Designing a minibinder for an actinomycete acyl carrier protein

A lone tryptophan sits on a leucine-rich helix of the target, an acyl carrier protein from Actinomycetes, and an acidic loop follows that helix. The binder is a helical protein of 74 residues. Every structure and binding verdict here comes from computation, not from experiment.

Target sequence: MSETTAAPSKEDVVEMISGYRAQVSKADTEDLDSLELAWLLHQAEQRYGVELDLDDADLSRMHTVAGAAQVLADLVGGRGDG

Starting binder: NSSLSYSKIAKEVFELMEEFVEEAKKEGIPVDDKEIKKIINAVLDFLKEKSEIWYEMFKKDKDAMEKYILKMAQ

Predicted complex (target, then binder):
Amino acid sequence: MSETTAAPSKEDVVEMISGYRAQVSKADTEDLDSLELAWLLHQAEQRYGVELDLDDADLSRMHTVAGAAQVLADLVGGRGDG
Amino acid sequence: NSSLSYSKIAKEVFELMEEFVEEAKKEGIPVDDKEIKKIINAVLDFLKEKSEIWYEMFKKDKDAMEKYILKMAQ
Repeated sequence: MSETTAAPSKEDVVEMISGYRAQVSKADTEDLDSLELAWLLHQAEQRYGVELDLDDADLSRMHTVAGAAQVLADLVGGRGDG
Repeated sequence: NSSLSYSKIAKEVFELMEEFVEEAKKEGIPVDDKEIKKIINAVLDFLKEKSEIWYEMFKKDKDAMEKYILKMAQ
């Protein structure tokens, strides 16, 4: 069976925002704008059922695909079963 | 009890933009530069009240909001 409940990866982040990027005809970039980040958090909440209780440091590190993946992995894995 | 939810605020931003675009369509109001600016300002006002962090991020990405609003208006 799929390991879709594993911690979010960079590839998962790209996949979650790809629908938005296609919709607005935006090329894949490592930098995330505010709408992409907002879209990502909504998608992540829907998929993982986590309450994303981010602070300033967390959000400041989510300006890139890599940073967003690290923060999401921390929140999903570091929050226990959530 | 905390009222903070970054993902919930993020969802409401998209809903707000869609709501304004749909209302303009129903009223026959063109979604031109003037209308887009009104929608962006409404989103920023909402974020200012709900999350300084989101507000600071979105105010730097007005071009991204404009692009999304235009796509929704098509």

Helices 1, 3 and 4 of the starting binder face the target. All changes are in the binder, and each variant is compared with the parent, the best design so far.

1. What comes of A to Q at position 10 with A to I at position 64? The pair is predicted to be damaging and is dropped. In helix 1, Q10 keeps target A38 and adds H42; in helix 4, I64 keeps target L35 and adds D33. Binder S7 loses target L41, so the extra bulk may disturb the fit.

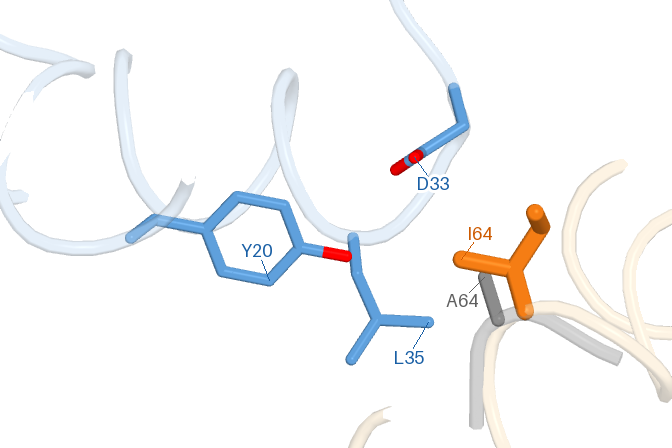
A to I at position 64, with the old side chain gray, the new one orange and target Y20, D33 and L35 blue. The close-ups each come from a single predicted structure, whose polar contacts are dashed; the text follows the consensus of the predictions, so the two can differ.

2. How do F to I at position 14 and I to L at position 53 fare? They are predicted to be tolerated, and the parent stays. In helix 1, I14 holds target A38 and W39 but gives up L35, which binder M17 picks up, perhaps compensating. In helix 3, L53 meets target D56 and L59 as isoleucine does.

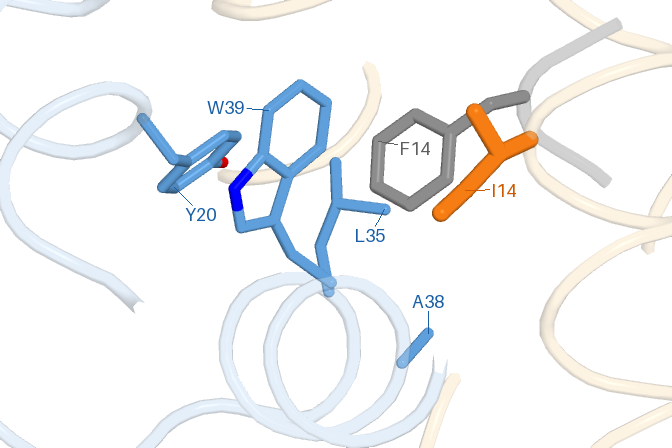
F to I at position 14, with target Y20, L35, A38 and W39.

3. What about F to V at position 14 with M to F at position 65? This variant is inferior by the score. Position 65, in helix 4, still lies against target L35, but V14 loses target L35, A38 and W39. Valine is probably too short to cover this hydrophobic patch.

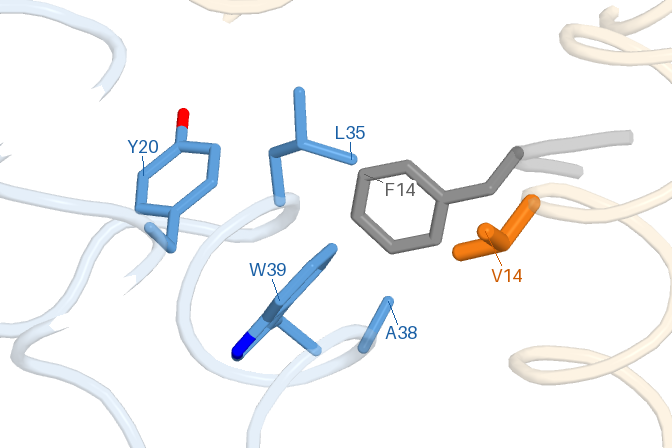
F to V at position 14, beside target Y20, L35, A38 and W39.

4. Does K to E at position 11 matter? It is predicted to be tolerated, without displacing the parent. Either side chain rests on target H42 from helix 1, suggesting that charge counts for little here.

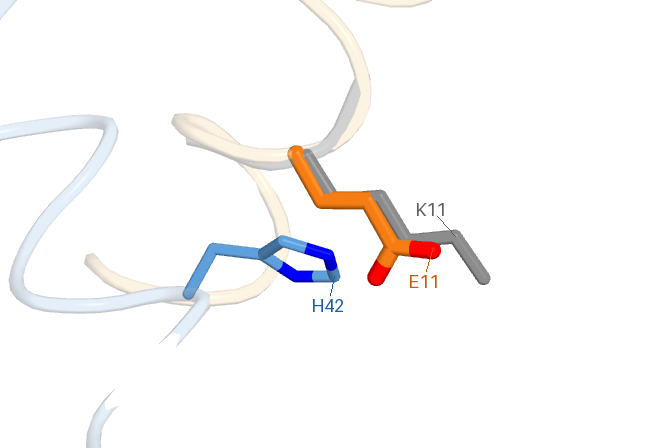
K to E at position 11, with target H42.

5. What follows from K to L at position 8, K to W at position 11 and F to Y at position 58? The set is predicted to be severely damaging. In the parent, K8 has no lasting contact, K11 meets target H42, and F58 in helix 3 covers target S34, L35 and A38. The variant cannot be placed reliably, so contacts cannot identify the cause.

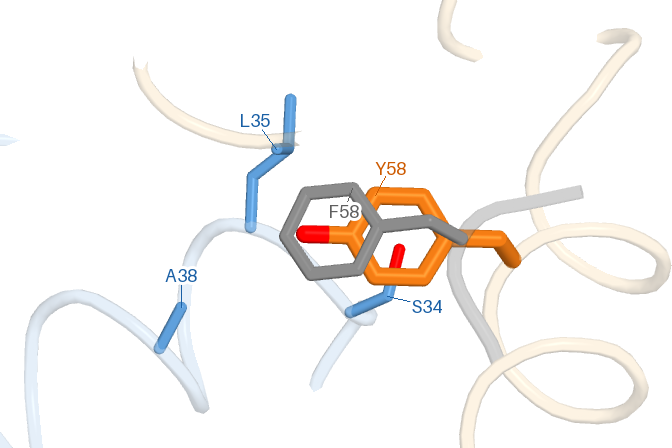
F to Y at position 58, with target S34, L35 and A38.

6. How about Y to Q at position 6, E to V at position 35 and W to M at position 54? The variant is level by the score and is not kept. Q6 in helix 1 trades target L59 for D53 and hydrogen-bonds to the L54 backbone, while position 35 in helix 2 stays out of contact. M54 in helix 3 loses target L37, A38 and L41, which new contacts elsewhere may offset.

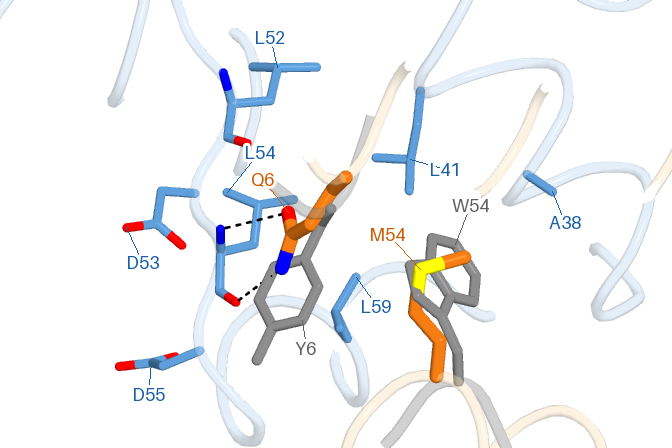
Y to Q at position 6 and W to M at position 54, with target A38, L41, L52 to D55 and L59.

7. What does K to A at position 11 do? It is predicted to be tolerated, and the parent stands. Alanine only grazes target H42, so lysine's fuller contact seems dispensable.

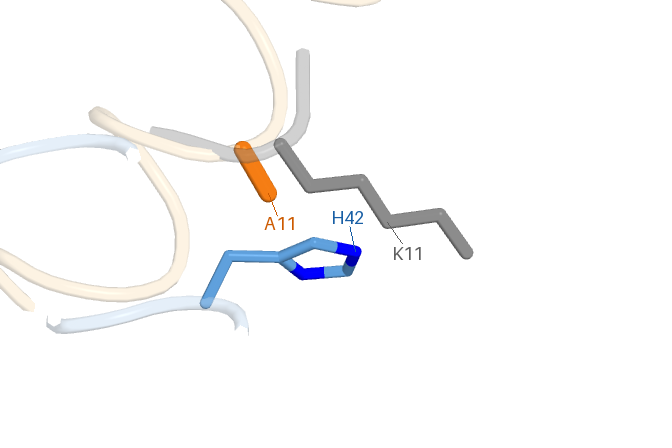
K to A at position 11, with target H42.

8. Where do K to R at position 8, K to G at position 11 and K to A at position 71 lead? The variant is superior by the score and becomes the parent. R8 now brushes target E45, G11 keeps only slight contact with target H42, and A71 in helix 4 adds target Q23 to V24. Arginine may suit its acidic neighbour, but no change can be credited alone.

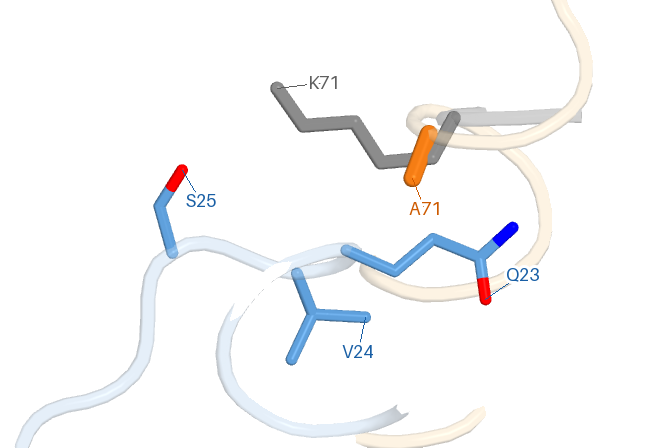
K to A at position 71, with target Q23, V24 and S25.

9. What of M to I at position 65, K to R at position 67 and L to E at position 70? These helix 4 changes are predicted to be tolerated but are not adopted. I65 keeps target L35, and position 70 stays out of contact. Where lysine skims target V24, R67 hydrogen-bonds to the V24 and S25 backbone and reaches K26, for no net gain.

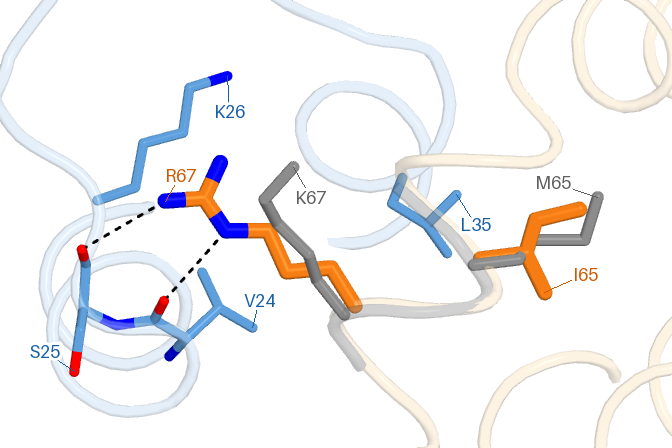
K to R at position 67 and M to I at position 65, with target V24, S25, K26 and L35.

10. How do Y to R at position 6 and W to V at position 54 compare with the parent? They are inferior by the score. R6 forms a salt bridge with target D53 and keeps L54, but leaves D55, D56 and L59. V54 loses target L37, A38, L41 and L59. Lost packing may contribute, though a similar loss is tolerated in variant 6.

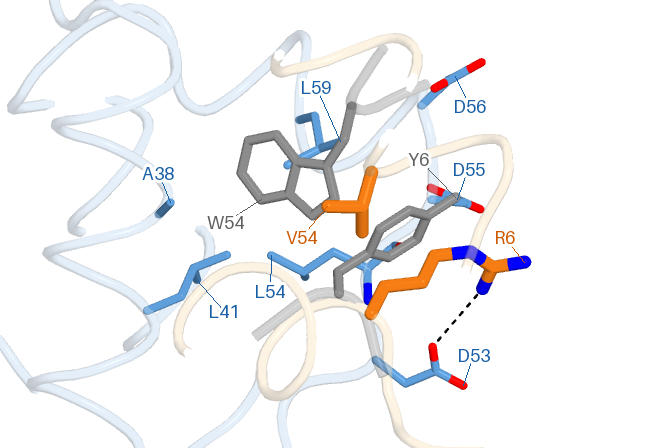
Y to R at position 6 and W to V at position 54, with target A38, L41, D53 to D56 and L59.

11. And Y to I at position 6, alone? This change is predicted to be advantageous and is carried forward. Tyrosine contacts target L54, D55, D56 and L59, whereas isoleucine sits on D53 and L54. Binder S7 gains hydrogen bonds to target L52, including one between backbones. The compact hydrophobic side chain probably lets helix 1 settle against the loop.

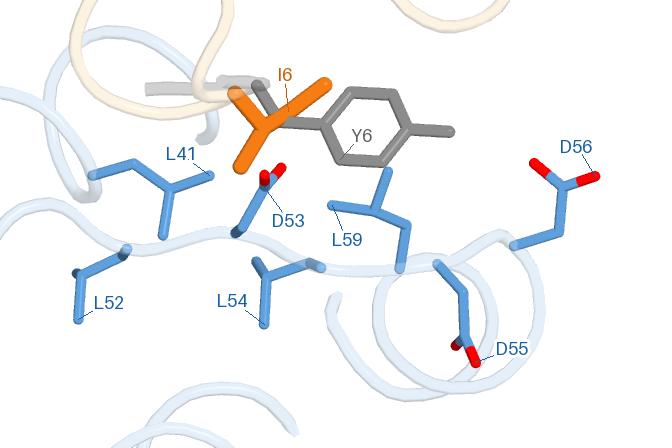
Y to I at position 6, with target L41, L52 to D56 and L59.

12. What results from R to K at position 8, F to Y at position 14 and I to Q at position 53? Together they are predicted to be damaging. Y14 and Q53 add hydrogen bonds to the target backbone at L35 and D56. However, K8 lacks arginine's salt bridges to target E45 and E51, and binder S5 lets go of E51. These losses may outweigh the gains.

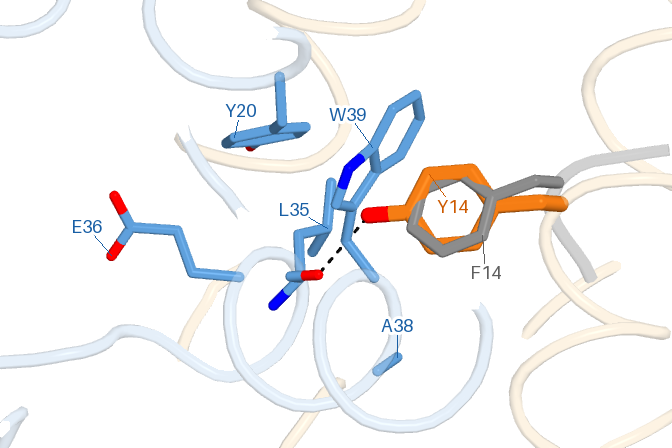
F to Y at position 14, with target Y20, L35, E36, A38 and W39.

13. How does the binder take S to K at position 3, I to H at position 53 and Y to H at position 68? By the score, the variant is far inferior. Position 3, in a loop, remains out of contact, and H53 adds a hydrogen bond to target D56. In helix 4, H68 keeps target Y20 but loses V24 and W39, while binder S7 loses its backbone pairing with target L52. Either loss could matter.

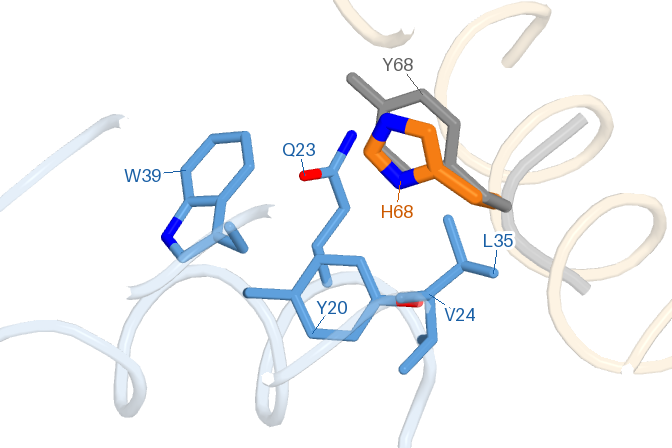
Y to H at position 68, with target Y20, Q23, V24, L35 and W39.

14. What happens with A to K at position 10 and F to L at position 58? The pair is predicted to be damaging. K10 reaches beyond target A38 to L41, H42 and L52 and forms a salt bridge with E45, while L58 loses target A38. Binder S5 and I6 lose target E51 and D53, so the long lysine may dislodge the start of helix 1.

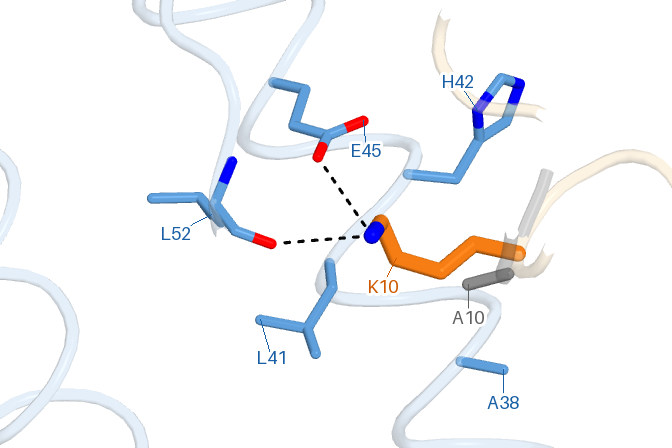
A to K at position 10, with target A38, L41, H42, E45 and L52.

15. What if E to R at position 56 accompanies F to L at position 58? This variant is superior by the score and takes over as parent. Binder E56 in helix 3 has no stable partner, but R56 forms a salt bridge with target D56. L58 again keeps target S34 and L35 without A38, and binder M17 gains L35. Reversing the charge near an acidic surface plausibly helps, though neither change is tested alone.

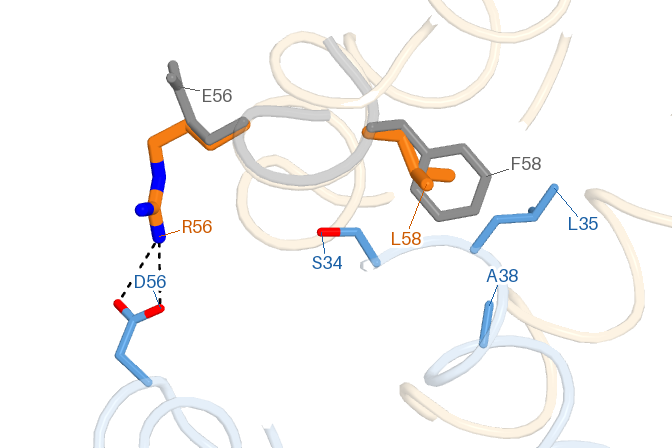
F to L at position 58 and E to R at position 56, with target S34, L35, A38 and D56.

16. What is the effect of L to A at position 47, I to L at position 53 and K to G at position 60? It is predicted to be heavily damaging, and no trustworthy bound arrangement emerges. Of these residues, only I53 touches the target in the parent, at D56. Since leucine there is tolerated in variant 2, the alanine in helix 2 or the glycine in helix 3 may weaken the fold.

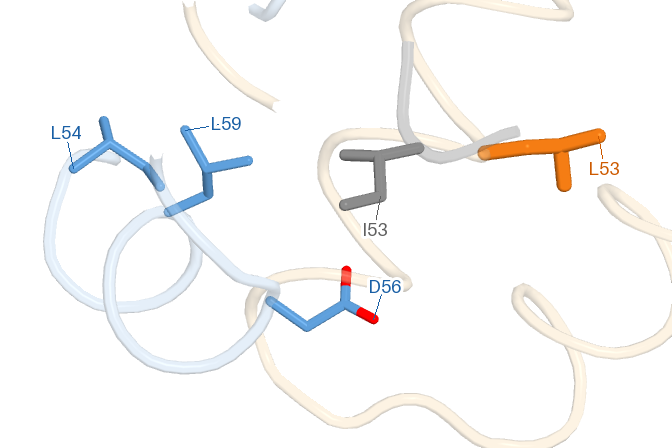
I to L at position 53, laid onto the parent's pose, with target L54, D56 and L59.

17. How does F to L at position 14 fare alone? It is inferior by the score. Leucine keeps target L35 and W39 but exchanges A38 for H42. Binder I6, S7 and R8 lose backbone hydrogen bonds to target D53, L52 and E45, suggesting that the altered packing shifts helix 1.

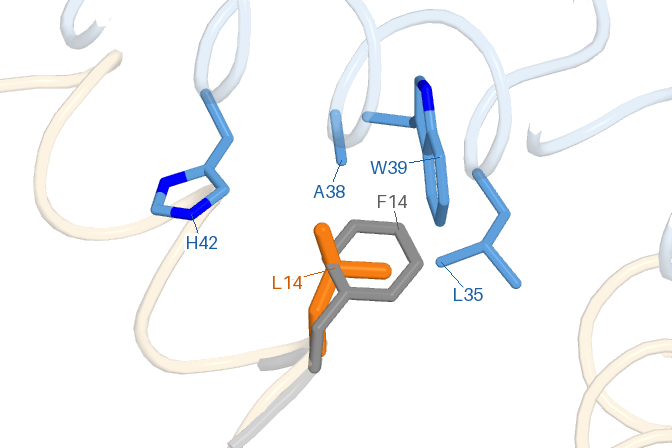
F to L at position 14, with target L35, A38, W39 and H42.

18. Does N to D at position 41 make a difference? It is predicted to be tolerated, leaving the parent in place. Neither side chain engages the target from helix 2, and a new contact between binder A64 and target D33 brings no evident benefit.

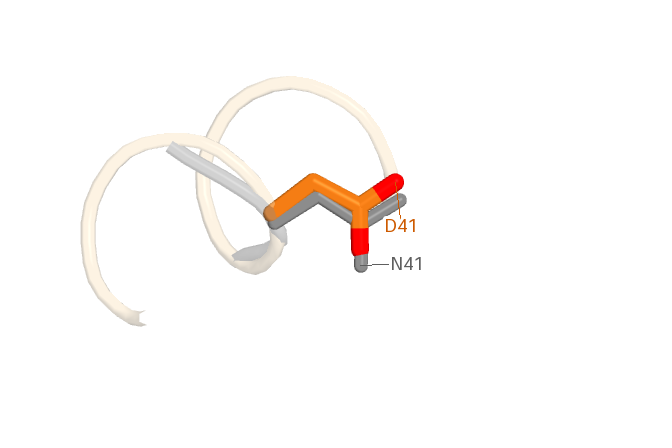
N to D at position 41, with no target residue near enough to draw.

19. What about K to D at position 59 with M to L at position 72? The variant ties with the parent by the score and is set aside. Position 59 in helix 3 stays off the target. In helix 4, L72 newly grazes target Q23 and binder A71 settles against it, apparently to little effect.

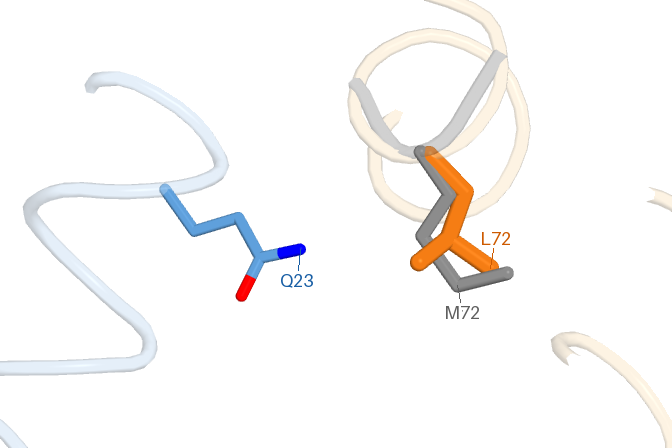
M to L at position 72, with target Q23.

The best design is variant 15, far superior to the start by the score and with a confidently predicted interface. It carries I6, R8, G11, R56, L58 and A71.

Final binder: NSSLSISRIAGEVFELMEEFVEEAKKEGIPVDDKEIKKIINAVLDFLKEKSEIWYRMLKKDKDAMEKYILAMAQ

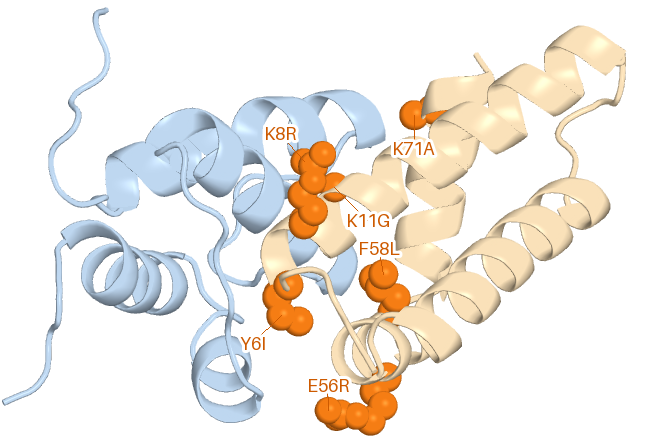
The final complex, with the target pale blue, the binder pale orange and side chains that differ from the start as orange spheres.

The predictions favor a hydrophobic centre with positive charges at its edges. Binder F14 covers target L35, A38 and W39, supported by M17, W54, L58 and M65, while binder Y68 spans target Y20, V24, L35 and W39. Of the replacements at position 14, only isoleucine appears in a tolerated variant. Binder M57 and D61 supply hydrogen bonds to target S34.

At the edges, the predictions favor isoleucine at position 6, with binder S7 paired to the backbone of target L52. Arginines at positions 8 and 56, facing target E45 and D56, also appear helpful, though each arrives with other changes. Position 11 can be small, and position 10 is probably best left small. The predictions caution against valine or leucine at position 14, and against adding polar contacts at the cost of the binder's hold on the target's acidic loop.